Antibody Fv designs against a KEOPS complex subunit

The target was a KEOPS complex subunit from Candidatus Thermoplasmatota, possibly a single domain of it, with this sequence: MRSAVIEIEFEERKDLDIIFRSVKPEVEKEIPKTKVSIEKIDNKMMILRIESKDTSSLRAACNSFLRWIETARSVKEVIEVEDN

The starting Fv, numbered sequentially along each chain, was: VH: DVQLQESGPSLVKPSQTLSLTCSVTGDSIDDDRWSWIRKFPGNRLEYMGYVDSPKNKDYNPSLKSRISITRDTSKNQYYLDLNSVTTEDTATYYCANLSNGYWGQGTLVTVSA VL: DIVLTQSPATLSVTPGNSVSLSCRASQSISSLLHWYQQKSHESPRLLIKAASRLVSGIPSRFSGSGSGTDFTLSINSVETEDFGMYFCQQILGFHKTFGGGTKLEIK

A model of the two together, with the target as the first chain:
Amino acid sequence: MRSAVIEIEFEERKDLDIIFRSVKPEVEKEIPKTKVSIEKIDNKMMILRIESKDTSSLRAACNSFLRWIETARSVKEVIEVEDN
Amino acid sequence: DVQLQESGPSLVKPSQTLSLTCSVTGDSIDDDRWSWIRKFPGNRLEYMGYVDSPKNKDYNPSLKSRISITRDTSKNQYYLDLNSVTTEDTATYYCANLSNGYWGQGTLVTVSA
Amino acid sequence: DIVLTQSPATLSVTPGNSVSLSCRASQSISSLLHWYQQKSHESPRLLIKAASRLVSGIPSRFSGSGSGTDFTLSINSVETEDFGMYFCQQILGFHKTFGGGTKLEIK
Repeated sequence: MRSAVIEIEFEERKDLDIIFRSVKPEVEKEIPKTKVSIEKIDNKMMILRIESKDTSSLRAACNSFLRWIETARSVKEVIEVEDN
Repeated sequence: DVQLQESGPSLVKPSQTLSLTCSVTGDSIDDDRWSWIRKFPGNRLEYMGYVDSPKNKDYNPSLKSRISITRDTSKNQYYLDLNSVTTEDTATYYCANLSNGYWGQGTLVTVSA
Repeated sequence: DIVLTQSPATLSVTPGNSVSLSCRASQSISSLLHWYQQKSHESPRLLIKAASRLVSGIPSRFSGSGSGTDFTLSINSVETEDFGMYFCQQILGFHKTFGGGTKLEIK
């Protein structure tokens, strides 16, 4: 088994909450031979834990979740601009 | 104001199943991780496992063959089932949200013939 | 599993003095460690999140430091209400193991 822990620190609680809520459904999807969890700590940090059968699966899962986090951040920025 | 409360039997016979309920008030259990921890005589704490959703749960490997943690969001409760207990399972059992540091008061369960 | 070793097992102190409690991890856990206090017949109370983040409502005489494998909980000017058990907990992995505890008692 191979594992990775991704710690992401946020300057604003609202950014953390938006991204966490956007990524959580993807965490809850079943991924073959891969286990994922996500937690918020102290309204400032998000922890993503990934455990996979092998290094290839781990890398794929990490890349997938990092892309989802980036997508969620982009959508949040569009919403904030339109609320001006 | 979040409160957790354990309930269930205080005495269980060897080979039976220990079943406990954690009732949560003041917040919904839908989007958070809910854990069971036990404290043995001698003050050793053991993380037993968690449930986040029906498919997002994990257990301590030492308990994996005997443990089940489930939830019922309509009752705002989650549950511990520990099968085939022995006297070594005698402990104070806590439900907890470890991310936020919320703990129940604990319930002592004695396993004895 | 990640093993947390707390030392000392028992620490005797006169109220008003300061103490430090140690927690060492068997591998690097970054800053992903919590500190708890547990008094007799009470549930554990979270004091410090993520090595150094004091929980709201916890007295400022408590502080945490460290990263990697070595962590310290400090209590400046111990008060009589502070006596009890102190546990560290790692939150790096899926299985959030606990240290064996340090008993803080009156000298």

All structures and binding effects described here came from computation, and none were measured.

The first design combined heavy D52F in CDR-H2 with heavy L98G in CDR-H3. Heavy D52 had formed a salt bridge with target K24 but lay near the like charge of E28, while heavy L98 had no steady contact with the target. Computed binding went up by a large margin, and the pair became the working design. Heavy F52 packed against target F20, K24, V27 and E28 on a helix and I38 on a strand, and heavy D30 took over the salt bridge to K24. Heavy G98 made no lasting contact. The ring probably helped by covering nonpolar surface and removing a repulsive charge, although the glycine's share could not be separated.

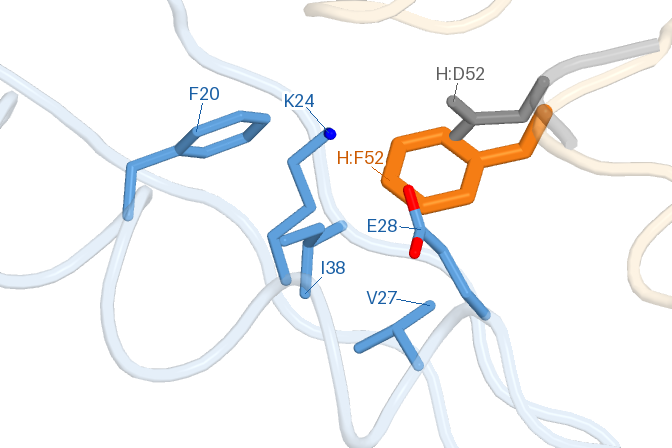
Heavy D52F beside target F20, K24, V27, E28 and I38, with the old side chain in gray, the new one in orange and target residues in blue. The close-ups each come from a single predicted structure, whose polar contacts are dashed; the description keeps to bonds found in a majority of the models.

Light L92Y, in CDR-L3, replaced a leucine that packed against target V5 and I79 and hydrogen bonded through its backbone to R49. This design was predicted to bind more tightly, and the tyrosine was carried forward. Light Y92 kept the V5 contact and the backbone bond but no longer packed against I79. A broad ring may cover the strand surface at V5 better, but the contacts alone did not explain the gain.

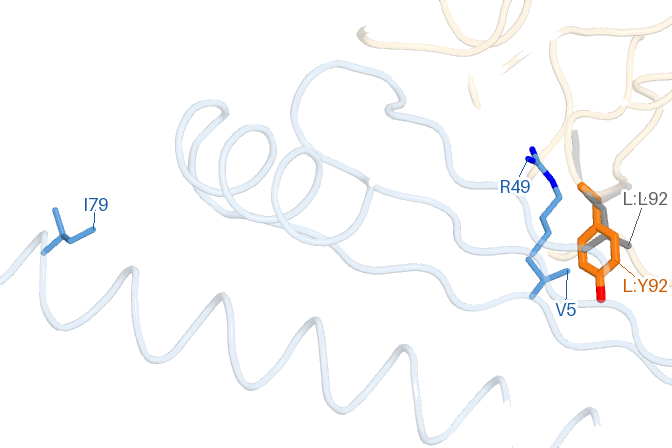
Light L92Y with target V5, R49 and I79.

Heavy F52Y was then tried together with heavy S99R. The phenylalanine had spanned the patch from target F20 to I38, and the CDR-H3 serine had hydrogen bonded to target E39 and packed against I41. The result was expected to be a much weaker binder and was set aside. Heavy Y52 packed against only F20 and K24. Heavy R99 packed against target K40 and hydrogen bonded to N43, but brought its positive charge close to R13 and K40. A poorly accommodated hydroxyl, charge repulsion or both could have caused the drop.

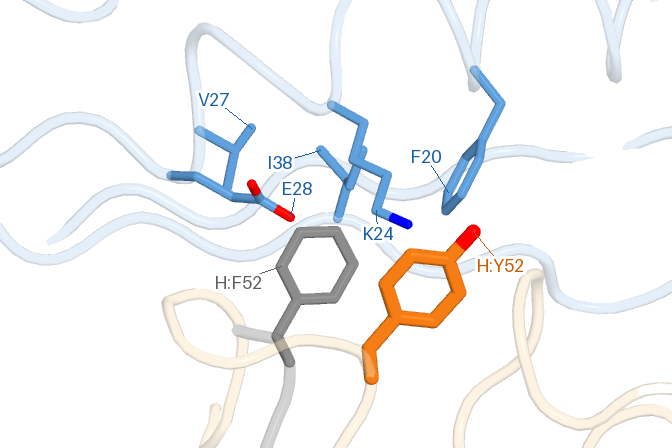
Heavy F52Y with target F20, K24, V27, E28 and I38.

Heavy F52Q, made alone, put a flexible amide in place of the ring that lay against target F20, K24, V27, E28 and I38. Computed binding went down, so the phenylalanine stayed. Heavy Q52 only grazed F20, K24 and I38, and heavy D30 lost its salt bridge to K24. This isolated change suggested that the patch needed the broad nonpolar face of the ring.

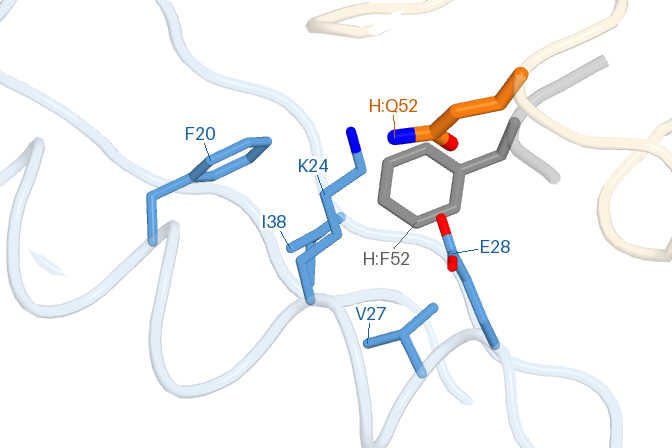
Heavy F52Q with target F20, K24, V27, E28 and I38.

Heavy K55R exchanged one basic residue for another in CDR-H2, where the lysine packed against E30 in a target loop. Predicted binding was essentially unchanged, and the lysine was retained. The arginine rested against E30 in the same way, apparently gaining nothing from its larger charged group.

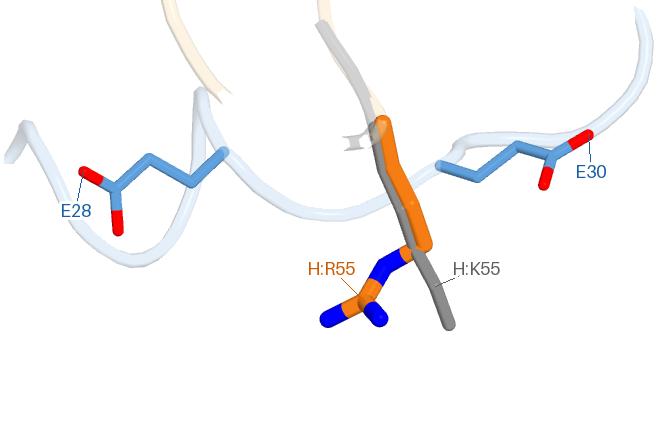
Heavy K55R with target E28 and E30.

The next design made two substitutions in CDR-H1, heavy D31N and heavy R33Q. Heavy D31 had formed a salt bridge with target R21. Heavy R33 had hydrogen bonded to target S37 and both packed and paired with E39, while lying near the positive R49. The pair was expected to help, and it joined the working design. Heavy N31 merely brushed target F20. Heavy Q33 kept the S37 bond and the E39 packing and added a hydrogen bond to the backbone of I38, while heavy S99 shifted its bond from target E39 to the backbone of K40. Relief from R49 and the new backbone bonds may have outweighed the lost salt bridges, though neither substitution was tested alone.

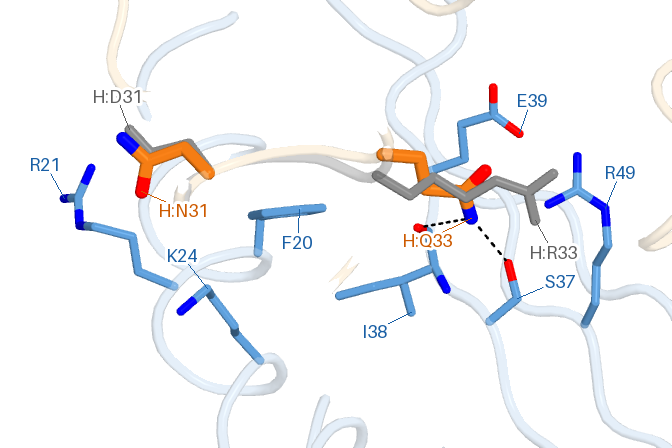
Heavy R33Q and D31N with target F20, R21, K24, S37, I38, E39 and R49.

Heavy D30N and heavy F52L followed. The aspartate had held target K24 through a salt bridge and a backbone hydrogen bond, despite the nearby E28, and the phenylalanine had covered the adjoining patch. This design was predicted to bind more weakly and was dropped. Heavy N30 still hydrogen bonded to K24 but could not pair with its charge, and heavy L52 packed against K24 alone. Leucine was probably too small to span the patch, and the missing salt bridge may have added to the loss.

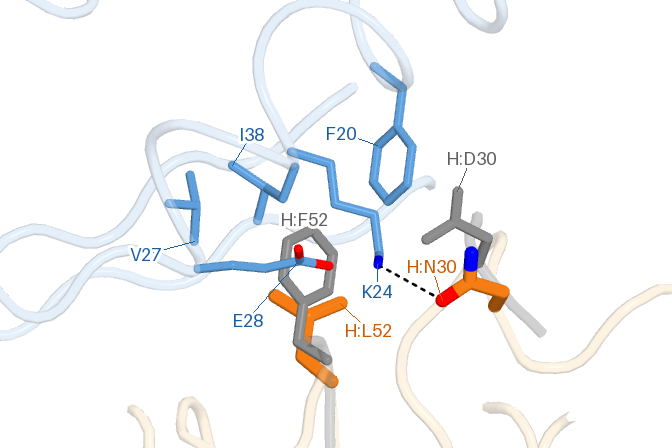
Heavy F52L and D30N with target F20, K24, V27, E28 and I38.

Light F94G removed a CDR-L3 ring that lay across target K35, V36, S37, R49 and E51. Computed binding fell sharply, and the working design kept its phenylalanine. Light G94 scarcely reached R49, and the neighboring light G93 lost its backbone hydrogen bond to that residue. The ring likely both covered the strand surface, including the aliphatic parts of its charged side chains, and held the loop in position.

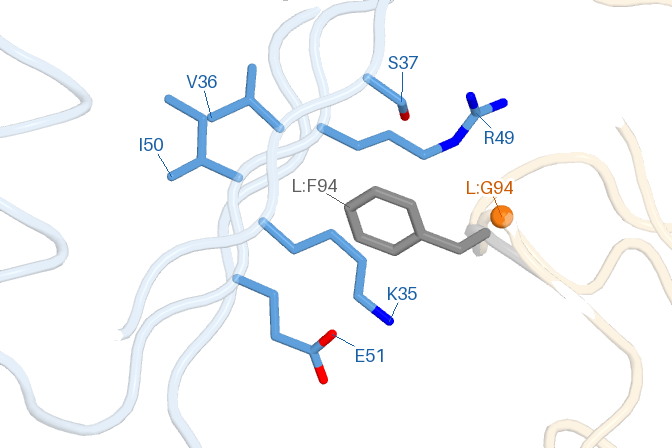
Light F94G with target K35, V36, S37, R49, I50 and E51.

Heavy N56D put a charge on a CDR-H2 residue that hydrogen bonded to the backbones of target V27 and V36. It was expected neither to help nor to hurt, and was not adopted. Heavy D56 packed against V27 and S37 and bonded to the backbone of I38 instead. Heavy Y50, S53 and K55 gained hydrogen bonds to the target, while heavy F52 lost its packing against V27 and E28. The gains and losses seemed to cancel.

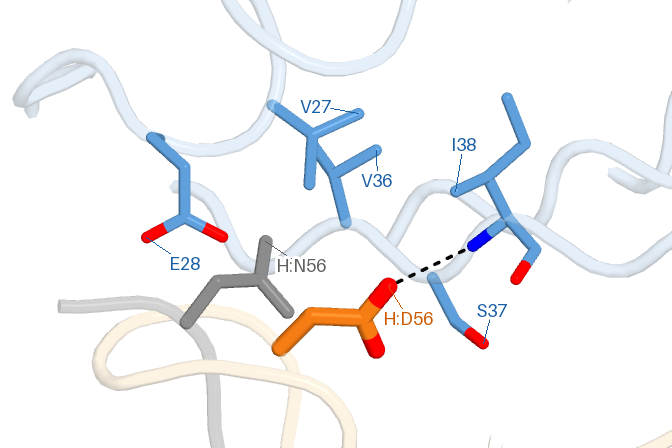
Heavy N56D with target V27, E28, V36, S37 and I38.

Heavy N56S was paired with light I91R. The asparagine had bonded to the target backbone at V27 and V36, and the CDR-L3 isoleucine had packed against target I41 and bonded through its own backbone to R49. The design was expected to be a weaker binder, and both original residues stayed. Heavy S56 made only glancing contact with V27 and V36. Light R91 kept the backbone bond and formed a salt bridge with target E39, but gave up I41, which light H34 now touched. The new ion pair apparently did not make up for the shortened polar side chain, the lost isoleucine packing or both.

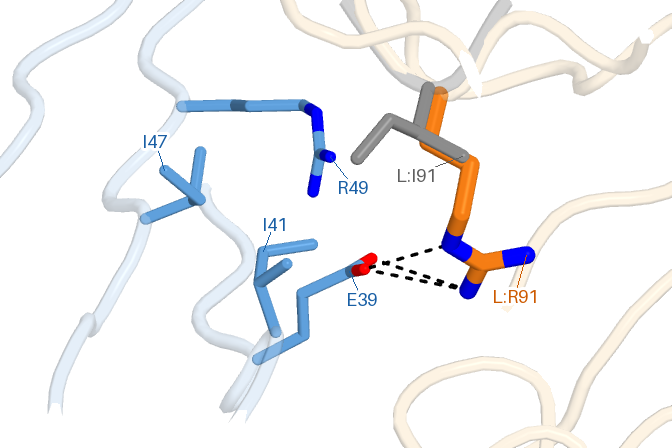
Light I91R with target E39, I41, I47 and R49.

Heavy D58S, in CDR-H2, replaced the salt bridge partner of target K35. Computed binding stayed about level, and the aspartate remained. Heavy S58 hydrogen bonded to the same lysine, suggesting that a neutral polar partner served about as well as a charged one.

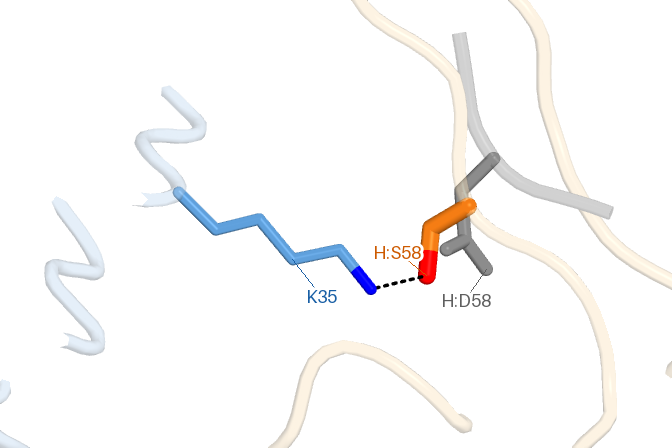
Heavy D58S with target K35.

Another design enlarged two side chains through heavy N31Y and light F94W. The asparagine had only brushed target F20, whereas the phenylalanine had covered K35, V36, S37, R49 and E51. Together the substitutions were expected to hurt, and neither was kept. Heavy Y31 packed against target R21, light W94 touched the same residues as its predecessor, and heavy Q33 lost its bond to S37. The extra bulk may have disturbed the fit, but the contacts gave no clear cause.

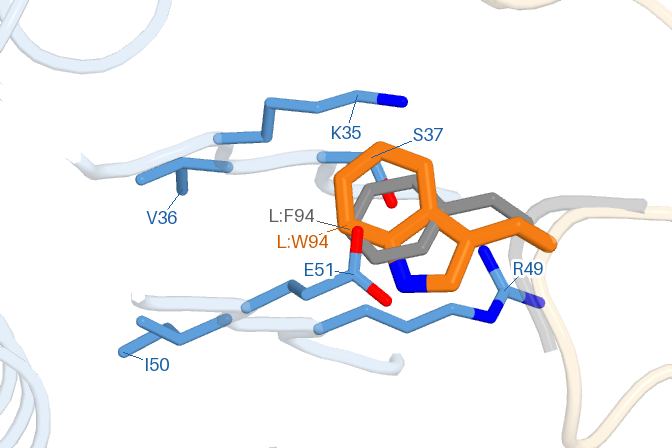
Light F94W with target K35, V36, S37, R49, I50 and E51.

Light L32R and light F94L were tried together. The CDR-L1 leucine had packed against target E7 and I47, and the phenylalanine against the surface around V36 and R49. Computed binding declined, leaving the working design as it was. Light R32 formed a salt bridge with E7 and packed against V5 but left I47. Light L94 kept K35, S37 and E51 while losing V36 and R49. Both positions gave up packing, so either could have been responsible.

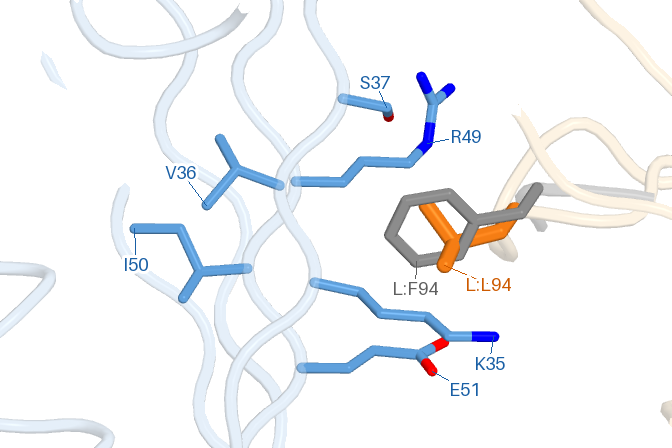
Light F94L with target K35, V36, S37, R49, I50 and E51.

Heavy S99G was combined with light F94W. The serine had packed against target K40 and bonded to its backbone, and the phenylalanine had made its usual contacts from K35 to E51. This pair was predicted to bind more weakly and was not carried forward. Heavy G99 used its backbone to bond to target E39 and the backbone of D42, while light W94 traded E51 for I50. Glycine may have loosened CDR-H3, or tryptophan may have fitted less well. Tryptophan had now appeared in two weaker predictions, though never alone.

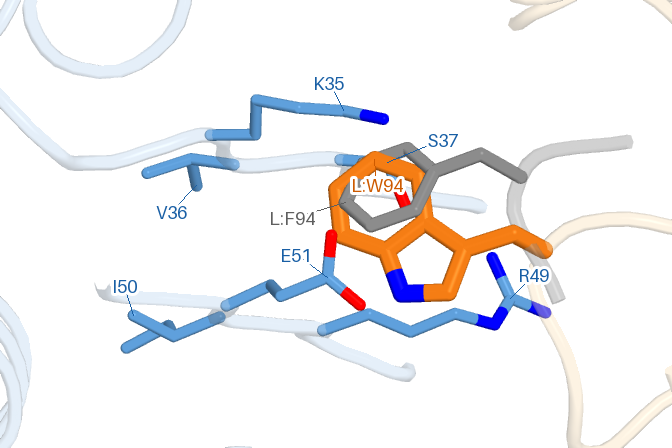
Light F94W, in the design with heavy S99G, with target K35, V36, S37, R49, I50 and E51.

Light K49R changed a framework lysine that packed against target D42 and formed a salt bridge with it. The design was predicted to bind about as tightly as before, so the lysine stayed. Arginine reproduced both interactions, suggesting that either basic residue suited D42. Heavy Q33 lost its bond to target S37 here too, which made that loss a doubtful explanation for the earlier drops.

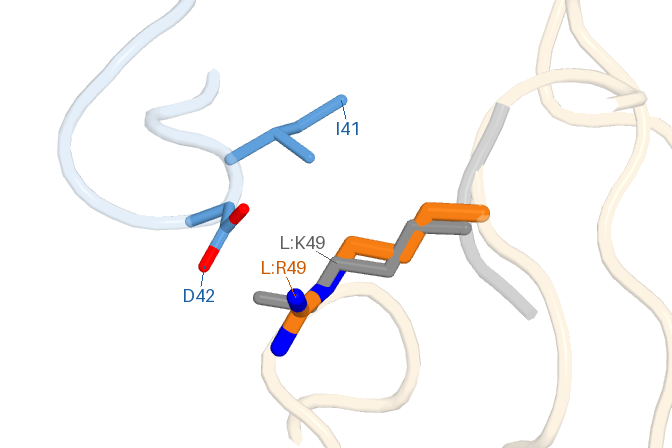
Light K49R with target I41 and D42.

Heavy G98Q was tested with light L32K. The glycine had just grazed target E39, and the leucine had packed against E7 and I47. A weaker binder was predicted, and the pair was discarded. Heavy Q98 found no steady contact, and heavy Q33 lost its bonds to both S37 and the I38 backbone. Light K32 formed a salt bridge with E7 but, like arginine, left I47. That packing may have been worth more than the ion pair, or a side chain at heavy 98 may have disturbed the neighboring loops.

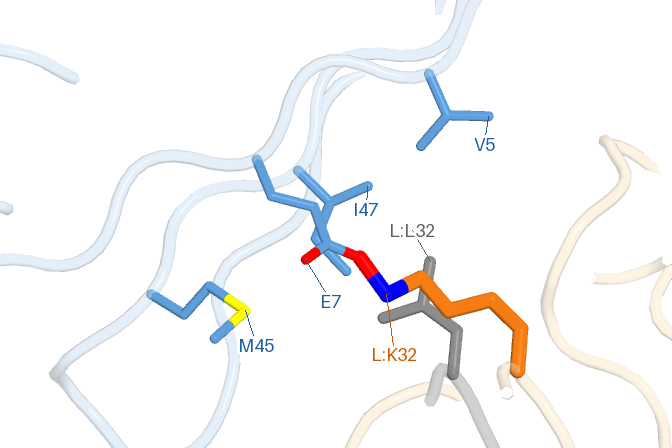
Light L32K with target V5, E7, M45 and I47.

The best design overall carried heavy D31N, R33Q, D52F and L98G with light L92Y. It was predicted to bind much more tightly than the starting Fv, and its interface was modelled with confidence.

Its sequence was: VH: DVQLQESGPSLVKPSQTLSLTCSVTGDSIDNDQWSWIRKFPGNRLEYMGYVFSPKNKDYNPSLKSRISITRDTSKNQYYLDLNSVTTEDTATYYCANGSNGYWGQGTLVTVSA VL: DIVLTQSPATLSVTPGNSVSLSCRASQSISSLLHWYQQKSHESPRLLIKAASRLVSGIPSRFSGSGSGTDFTLSINSVETEDFGMYFCQQIYGFHKTFGGGTKLEIK

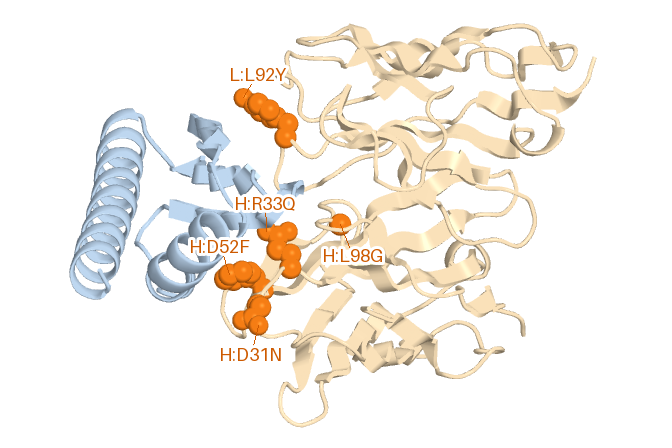
The whole final complex, with the target in pale blue, the binder in pale orange and side chains that differ from the start as orange spheres.

The predictions favored an interface built on two phenylalanines: heavy F52 on target F20, K24, V27, E28 and I38, and light F94 on target K35, V36, S37, R49 and E51. Every replacement of either lowered computed binding, although only glutamine at heavy 52 and glycine at light 94 were tested alone. Around them, the preferred design had tyrosine at light 92 over target V5, aliphatic residues at light 32 and 91 against I47 and I41, and backbone bonds from light 91 to 93 to R49. Neutral polar residues at heavy 33 and 99 reached the target backbone at I38 and K40, beside a glycine at heavy 98.

The favored design also kept heavy D30 opposite target K24 and basic residues at light 49 and 53 opposite D42. Heavy 55, 56 and 58 and light 49 tolerated modest polar exchanges without predicted gain. The predictions argued against shrinking or enlarging the two phenylalanines and, less firmly because these changes came in pairs, against placing a positive charge near target R13 and K40 or trading nonpolar packing for a new salt bridge.